# Designing a nanobody against holo-[acyl-carrier-protein] synthase

A surface that mixes charged side chains with oily ones poses a double problem. A binder must cover the nonpolar groups while giving any charge it buries a partner to replace the lost water. This site on holo-[acyl-carrier-protein] synthase from Spirochaetota is such a surface, and the binder is a nanobody (VHH). Every structure here is a model, so read each effect on binding as a prediction rather than a measurement.

Target sequence (possibly one domain of the protein): MIFGIGTDIAEVCRFEKWVKNPDMFMRFFNSAEIMEGGNISARCQHYAVRFAAKEAFSKALGTGIAFDLKDVFITNEPGGKPVLNVQGTAKKLLEEKAGLGYNIHVSLSHEKEYALAFVIIETDIKTDAEENEGIWL

Starting nanobody: QVQLVESGGGLVQAGGSLRLSCAASRSIDDFLLMGWYRQAPGKQRELVADIMRNGNTNYADSVKGRFTIARDNAKNTAYLQMNSLKPEDTAVYYCNADPLYSSGPELWGQGTQVTVSS

The two are predicted to dock like this:
Amino acid sequence: MIFGIGTDIAEVCRFEKWVKNPDMFMRFFNSAEIMEGGNISARCQHYAVRFAAKEAFSKALGTGIAFDLKDVFITNEPGGKPVLNVQGTAKKLLEEKAGLGYNIHVSLSHEKEYALAFVIIETDIKTDAEENEGIWL
Amino acid sequence: QVQLVESGGGLVQAGGSLRLSCAASRSIDDFLLMGWYRQAPGKQRELVADIMRNGNTNYADSVKGRFTIARDNAKNTAYLQMNSLKPEDTAVYYCNADPLYSSGPELWGQGTQVTVSS
Repeated sequence: MIFGIGTDIAEVCRFEKWVKNPDMFMRFFNSAEIMEGGNISARCQHYAVRFAAKEAFSKALGTGIAFDLKDVFITNEPGGKPVLNVQGTAKKLLEEKAGLGYNIHVSLSHEKEYALAFVIIETDIKTDAEENEGIWL
Repeated sequence: QVQLVESGGGLVQAGGSLRLSCAASRSIDDFLLMGWYRQAPGKQRELVADIMRNGNTNYADSVKGRFTIARDNAKNTAYLQMNSLKPEDTAVYYCNADPLYSSGPELWGQGTQVTVSS
């Protein structure tokens, strides 16, 4: 079942000052999210959409940013599909709120001016109910 | 609407000190970053110092060891202590805040003049 849904829109140009100062990325982004090349515009879009994903996750979880931002990060499957990963403080909080049987879905989109992230957290509540009744959702 | 109000600027002799304050009209716990930028005549606006919600600080190389940024969540205020001031520190200083959520652009104060005479 759906535990929570979150969306966030970030303005791409907000990230120009971050792109010009590499130490800013290490403050907010997992090392797996660092883009090593590309022009200013591409790098701004890259970080804007990943920052939006972290904020969308915080809304889907219902806590706001109550975790280290580097603990929520995007990687890509072969072929480019984004995957939202959770570790450390964010994972602990997610397990407290949604249990251990969670699944996270993310969709990312951007244009020249804006980046959007959409996050769904699913939970598998059937684990405990399955033991008692054999009813499935 | 959110406002940032700077105070504490003025004229000071080289080697002197000033303390800038930036009071926010809402909880500063809602900001990812707060800090100061400065702009001298004919120059581009540059970062001076900032402080993250978690207390992590960052300083421009030109001010390290002389300036200290701090925040007081109870007063919704950020402070910039400026020691050992130099004529090169003469500029308009702007308070800046980056909101946590995508609620719009970063926020700027009106600016306060700092003038360091030799």

Numbering runs sequentially along each chain, not by an antibody scheme. Every replacement is in the nanobody, and each variant is built on and compared with the current lead, initially the starting design.

1. D50S in CDR2 with L100A in CDR3 ranks lower. In the lead, D50 forms a salt bridge with the target's R27, and L100 rests against the target's I65. The variant removes a charge and shortens a nonpolar side chain. It cannot be placed reliably on the target, and either change could be responsible.

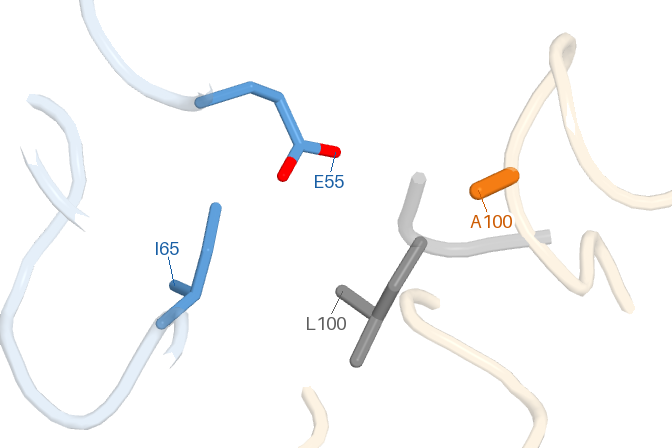
L100A is shown near the target's E55 and I65, with the old side chain gray, the new one orange and target residues blue. Each close-up shows one of several predicted models, with close polar atoms joined by dashes; the text counts only contacts that most of the models share.

2. L32S in CDR1 with D98W in CDR3 is predicted to impair binding. L32 lies against the target's F28 and F51, while D98 pairs with the target's R14 and K17. Serine offers aromatic rings little surface and tryptophan cannot balance positive charge, so both are plausible liabilities. The modelled arrangement is too uncertain to supply new contacts.

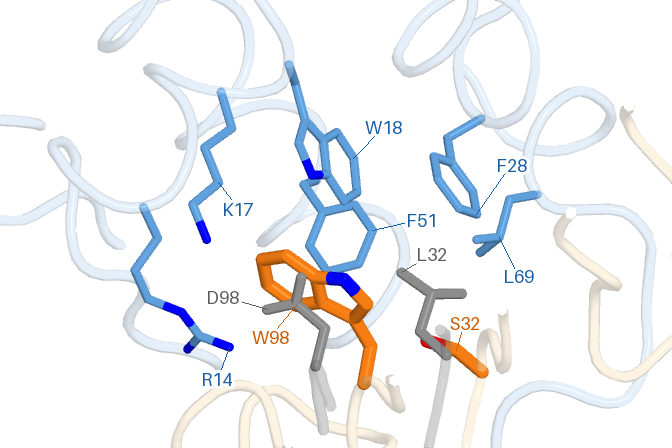
D98W and L32S are shown with the target's R14, K17, W18, F28, F51 and L69.

3. The CDR3 pair N96L and D98N ranks worse. Leucine cannot make the hydrogen bond from N96 to the target's K17, and asparagine keeps the shape of D98 without its charge. No dependable complex emerges, perhaps because this basic patch loses two partners at once.

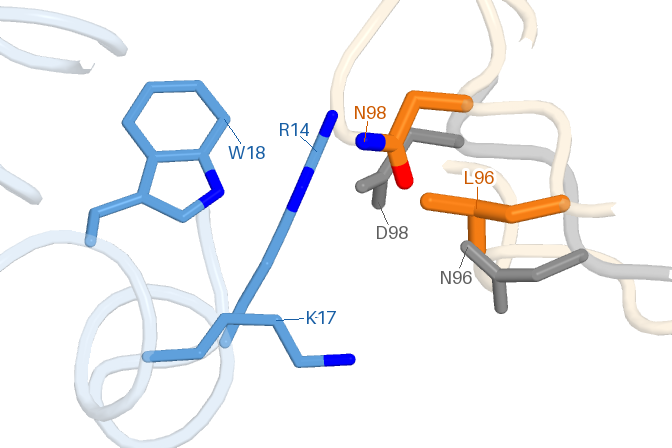
D98N and N96L are shown beside the target's R14, K17 and W18.

4. S102L in CDR3 is predicted to improve binding. The serine only grazes the target's E55. Leucine reaches the target's F15, W18 and F51, and its backbone hydrogen-bonds to R14 and E55. Covering those aromatic rings while settling the loop probably explains the gain. This variant becomes the current lead.

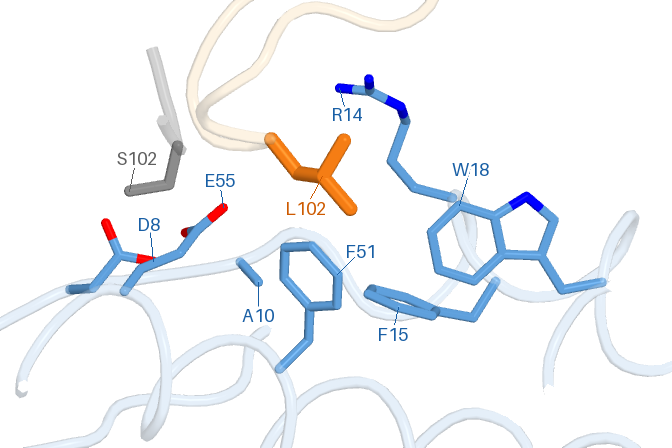
S102L is shown among target residues including R14, F15, W18, F51 and E55.

5. D50G alone ranks lower. The salt bridge to the target's R27 disappears, and glycine only brushes the target's M24. Binder residues L47, T57 and N58 gain contacts with M24, R27 and D23, respectively, but N56 loses a backbone hydrogen bond to R27 and Y101 lets go of the target's I65. The gains apparently do not cover the losses, and the lead stands.

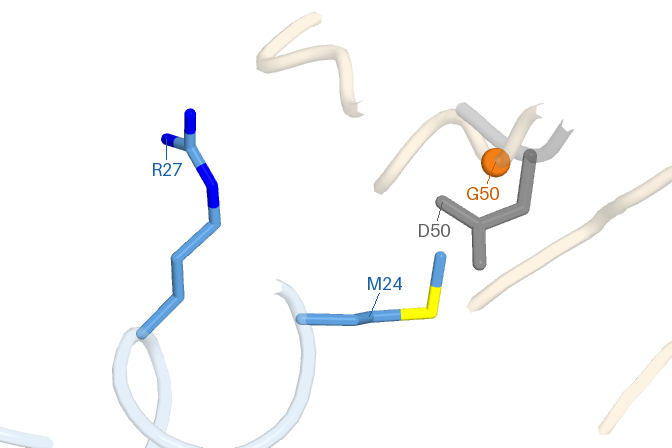
D50G is shown with the target's M24 and R27.

6. M52D in CDR2 leaves the ranking about the same. Aspartate keeps methionine's contacts with the target's R27 and F28 and adds a salt bridge to R27. With the binder's D50 already pairing with that arginine, a second acid may add little. The lead keeps M52.

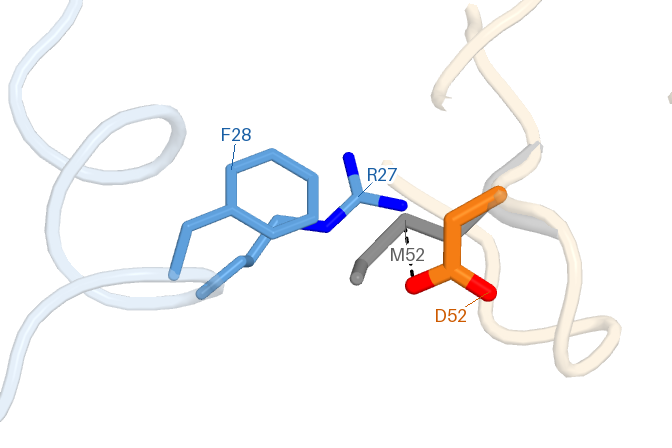
M52D is shown beside the target's R27 and F28.

7. D50G with N58Y, both in CDR2, ranks far higher. Asparagine hardly reaches the target's M24 and R27, whereas tyrosine lies against D23 and M24. The binder's L47 and M52 also meet M24, and its Y37 meets the target's K17. The salt bridges from D50 to R27 and D98 to R14 are lost, as is N56's backbone bond to R27. Since D50G alone ranks lower, tyrosine makes the difference in this background, probably by covering the methionine. Whether it needs the glycine is untested. Both replacements enter the lead.

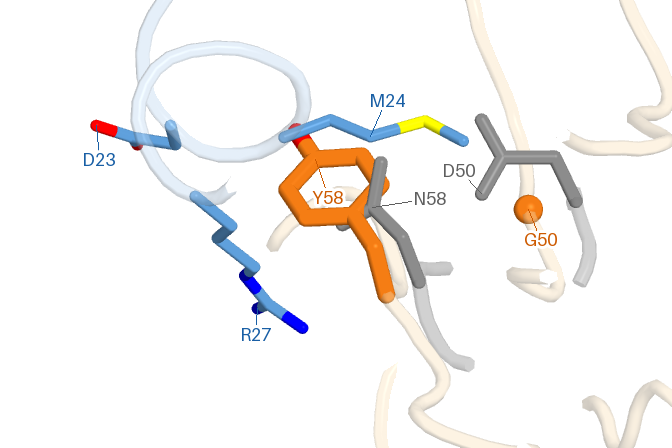
N58Y and D50G are shown with the target's D23, M24 and R27.

8. Combining Y58L with Y101F in CDR3 is predicted to bind far worse. Leucine removes the ring that covers the target's D23 and M24. Y101 touches the target's E55 and I65 and hydrogen-bonds to the I65 backbone, a bond that phenylalanine's side chain cannot make. The variant has no trustworthy placement, and this comparison cannot divide the cost.

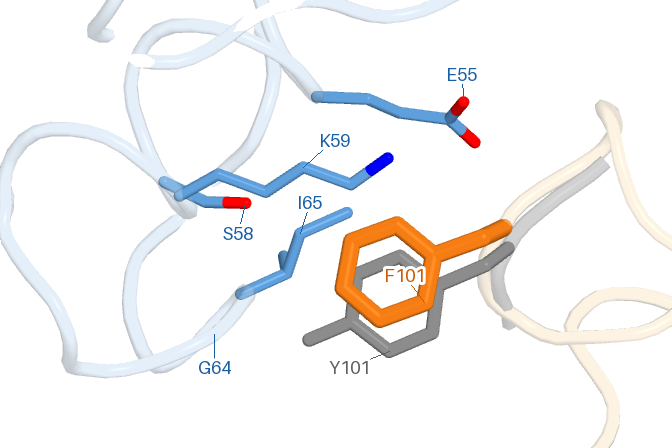
Y101F is shown with the target's E55, S58, K59, G64 and I65.

9. L32N with D98K ranks far worse. L32 sits among the target's W18, F28 and F51, an unpromising setting for a polar amide. Lysine puts a positive charge where D98 pairs with the target's K17. Both mismatches are inferred from the lead, because the variant's position remains uncertain.

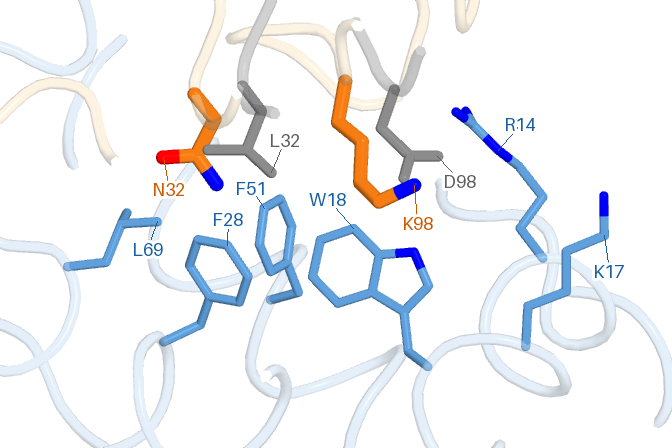
L32N and D98K are shown with the target's R14, K17, W18, F28, F51 and L69.

10. Y101R on its own is predicted to impair binding greatly. Tyrosine lies against the target's E55 and I65, while the arginine variant finds no convincing fit. Although arginine might seem a good partner for E55, a flexible cation probably substitutes poorly for a flat ring here, especially near the target's K59.

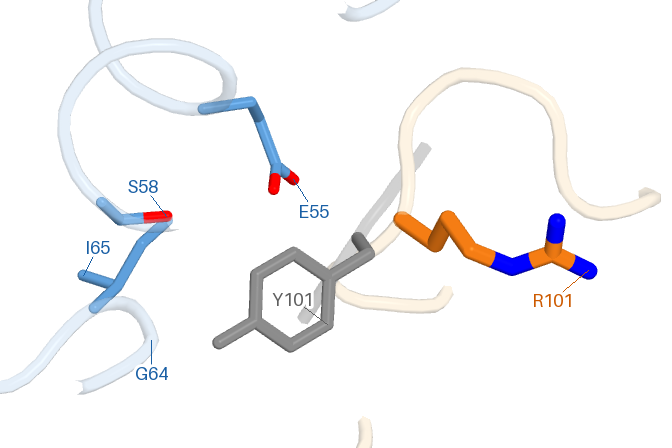
Y101R is shown near the target's E55, S58, G64 and I65.

11. With Y58H, predicted binding is about unchanged. Histidine lies against the target's D23 and M24 just as tyrosine does, suggesting that a modest flat ring suffices and the hydroxyl is dispensable. Y58 stays in the lead.

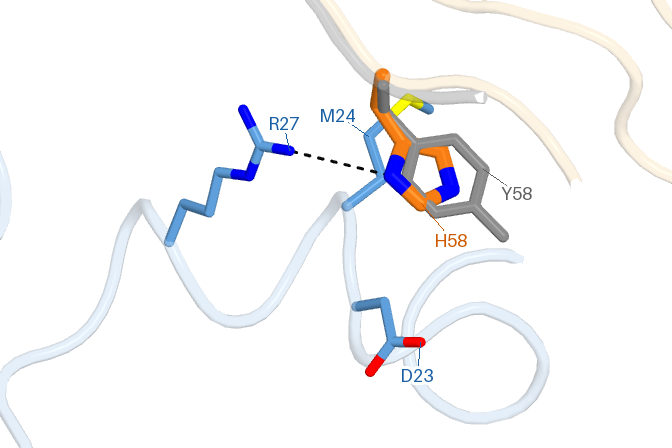
Y58H is shown with the target's D23, M24 and R27.

12. M34Y in CDR1 with R53I in CDR2 ranks far lower. Position 34 scarcely touches the target's M24 in either form, while isoleucine makes fuller contact with the target's I65 than arginine does. The binder's D98 and Y101 gain contacts, but its L32, L33 and Y37 part from the target's F28, M24 and K17, respectively. A shift away from the nonpolar patch may be the cost, though neither replacement is isolated.

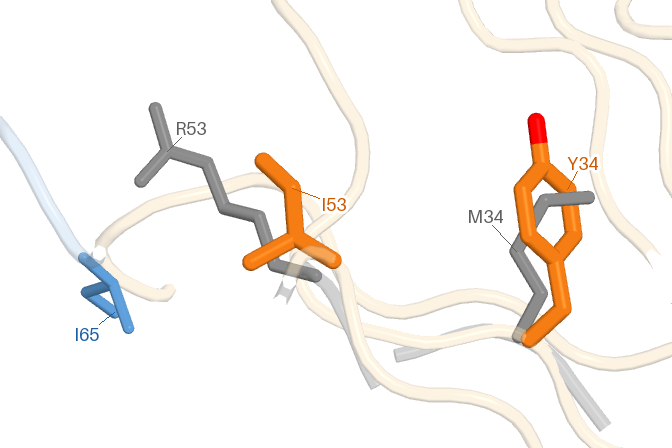
R53I and M34Y are shown with the target's I65, the old binder laid onto the new pose.

13. The neighboring replacements Y101E and L102I are predicted to bind far worse. Glutamate forms a salt bridge with the target's K59, but gives up tyrosine's contacts and approaches the like-charged D8. Isoleucine keeps leucine's contacts and adds to them, and the binder's D98 regains the target's R14. The lost ring and the repulsion are the likelier causes, although the branched isoleucine could also contribute.

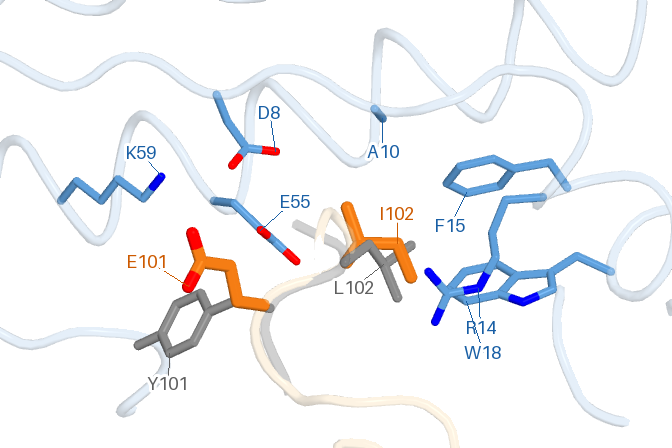
L102I and Y101E are shown among target residues including D8, R14, F15, W18, E55 and K59.

14. T57I with Y58W, in CDR2, ranks far lower. Position 57 loses its backbone hydrogen bond to the target's R27, while tryptophan still covers D23 and M24. The binder's D98 and Y101 gain contacts, but Y37 leaves the target's K17 and framework residue L47 leaves the target's N21. The added bulk of either replacement may displace this edge of the interface.

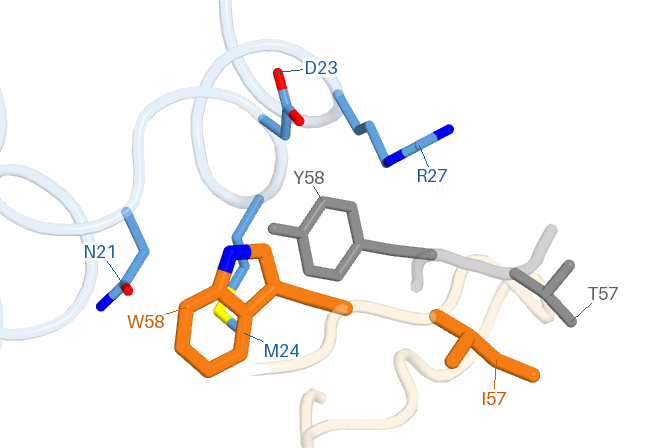
Y58W and T57I are shown with the target's N21, D23, M24 and R27.

15. L33I in CDR1 together with M52D ranks better. Isoleucine keeps leucine's contacts with the target's M24 and F28 and adds F25. Aspartate gives up M24, stays against F28 and forms a salt bridge with R27. M52D made little difference in variant 6, but with D50 gone the acid may matter more, so neither replacement earns sole credit. Both are carried forward.

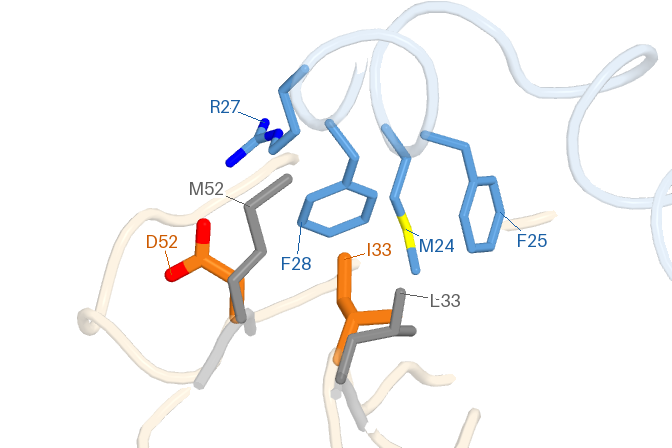
L33I and M52D are shown with the target's M24, F25, R27 and F28.

16. G104D in CDR3 ranks about level with the current lead. Both residues hydrogen-bond to the target's R14 through their backbone, and the added acid finds no partner. The lead retains glycine.

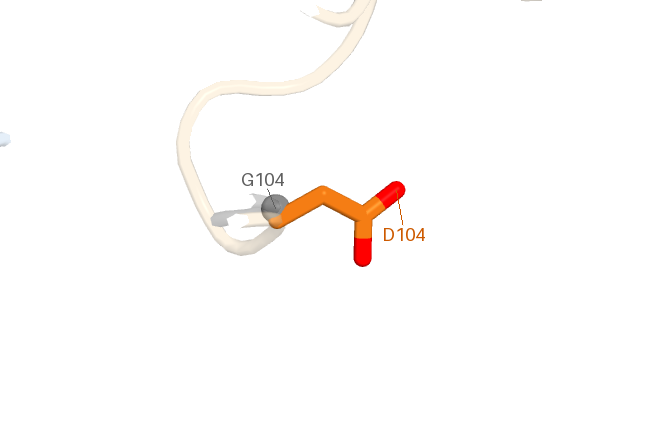
G104D is shown with no target residue close enough to be drawn.

17. I33V with Y101F has little net effect on predicted binding. Valine still reaches the target's M24, F25 and F28. Phenylalanine loses the hydrogen bond to the target's I65 backbone but lies against E55, K59 and I65. The ring therefore seems more important than its hydroxyl, which casts suspicion on Y58L in variant 8, though the backgrounds differ. Neither replacement is kept.

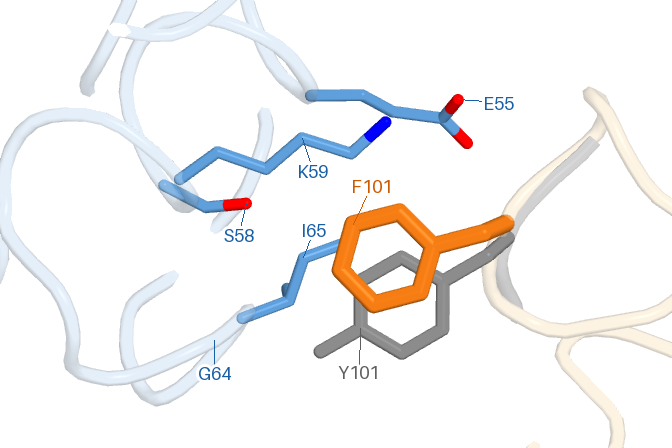
Y101F is shown beside the target's E55, S58, K59, G64 and I65.

18. N56D in CDR2 with E106D in CDR3 ranks higher. Position 56 goes from grazing the target's R27 to making a backbone hydrogen bond with it. D106 preserves the salt bridge to the target's K17 and also touches R14. Elsewhere, the binder's D98 regains R14, L32 reaches the target's L69 and N96 rests on K17. Y101 stops lying against the target's I65, and L102 leaves its F15 and F51. A better fit to the basic residues may outweigh these losses, but the two replacements are not separated. Both are kept.

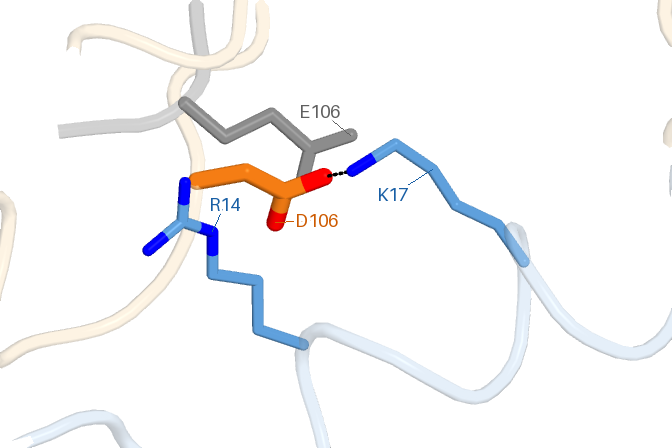
E106D is shown with the target's R14 and K17.

Variant 18 is the best design overall. It carries L33I, D50G, M52D, N56D, N58Y, S102L and E106D, ranks far higher than the start, and has a confidently modelled interface.

Final nanobody: QVQLVESGGGLVQAGGSLRLSCAASRSIDDFLIMGWYRQAPGKQRELVAGIDRNGDTYYADSVKGRFTIARDNAKNTAYLQMNSLKPEDTAVYYCNADPLYLSGPDLWGQGTQVTVSS

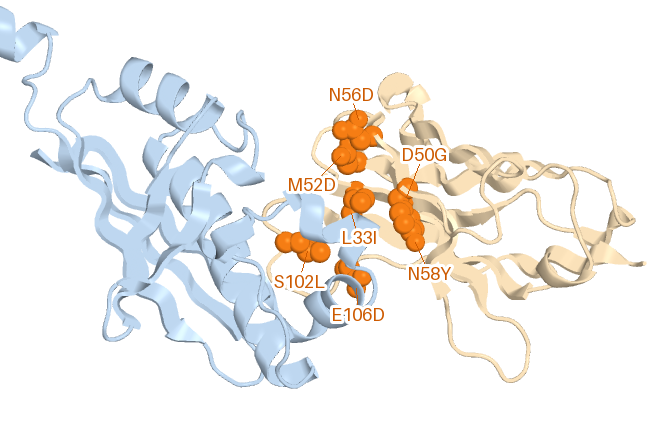
The final complex shows the target in pale blue and the binder in pale orange, with side chains that differ from the start as orange spheres.

The predictions favor acids facing the target's basic residues: binder D98 and D106 at R14 and K17, and D52 at R27, supported by backbone bonds from positions 56 and 57. For the target's nonpolar patch they favor leucine at binder position 32, against W18, F28 and F51, and a branched aliphatic residue at 33, against M24, F25 and F28. Leucine is preferred to serine at 102, although its aromatic contacts do not persist in the final model.

Two binder positions favor rings: tyrosine or histidine at 58, over the target's D23 and M24, and tyrosine or apparently phenylalanine at 101, beside its E55 and K59.

The predictions argue against a charge at 101 and against D50G unaccompanied. On the weaker evidence of paired replacements, they also discourage polar residues at 32, removing the acid at 98, leucine at 58, and extra bulk at 34, 57 or 58.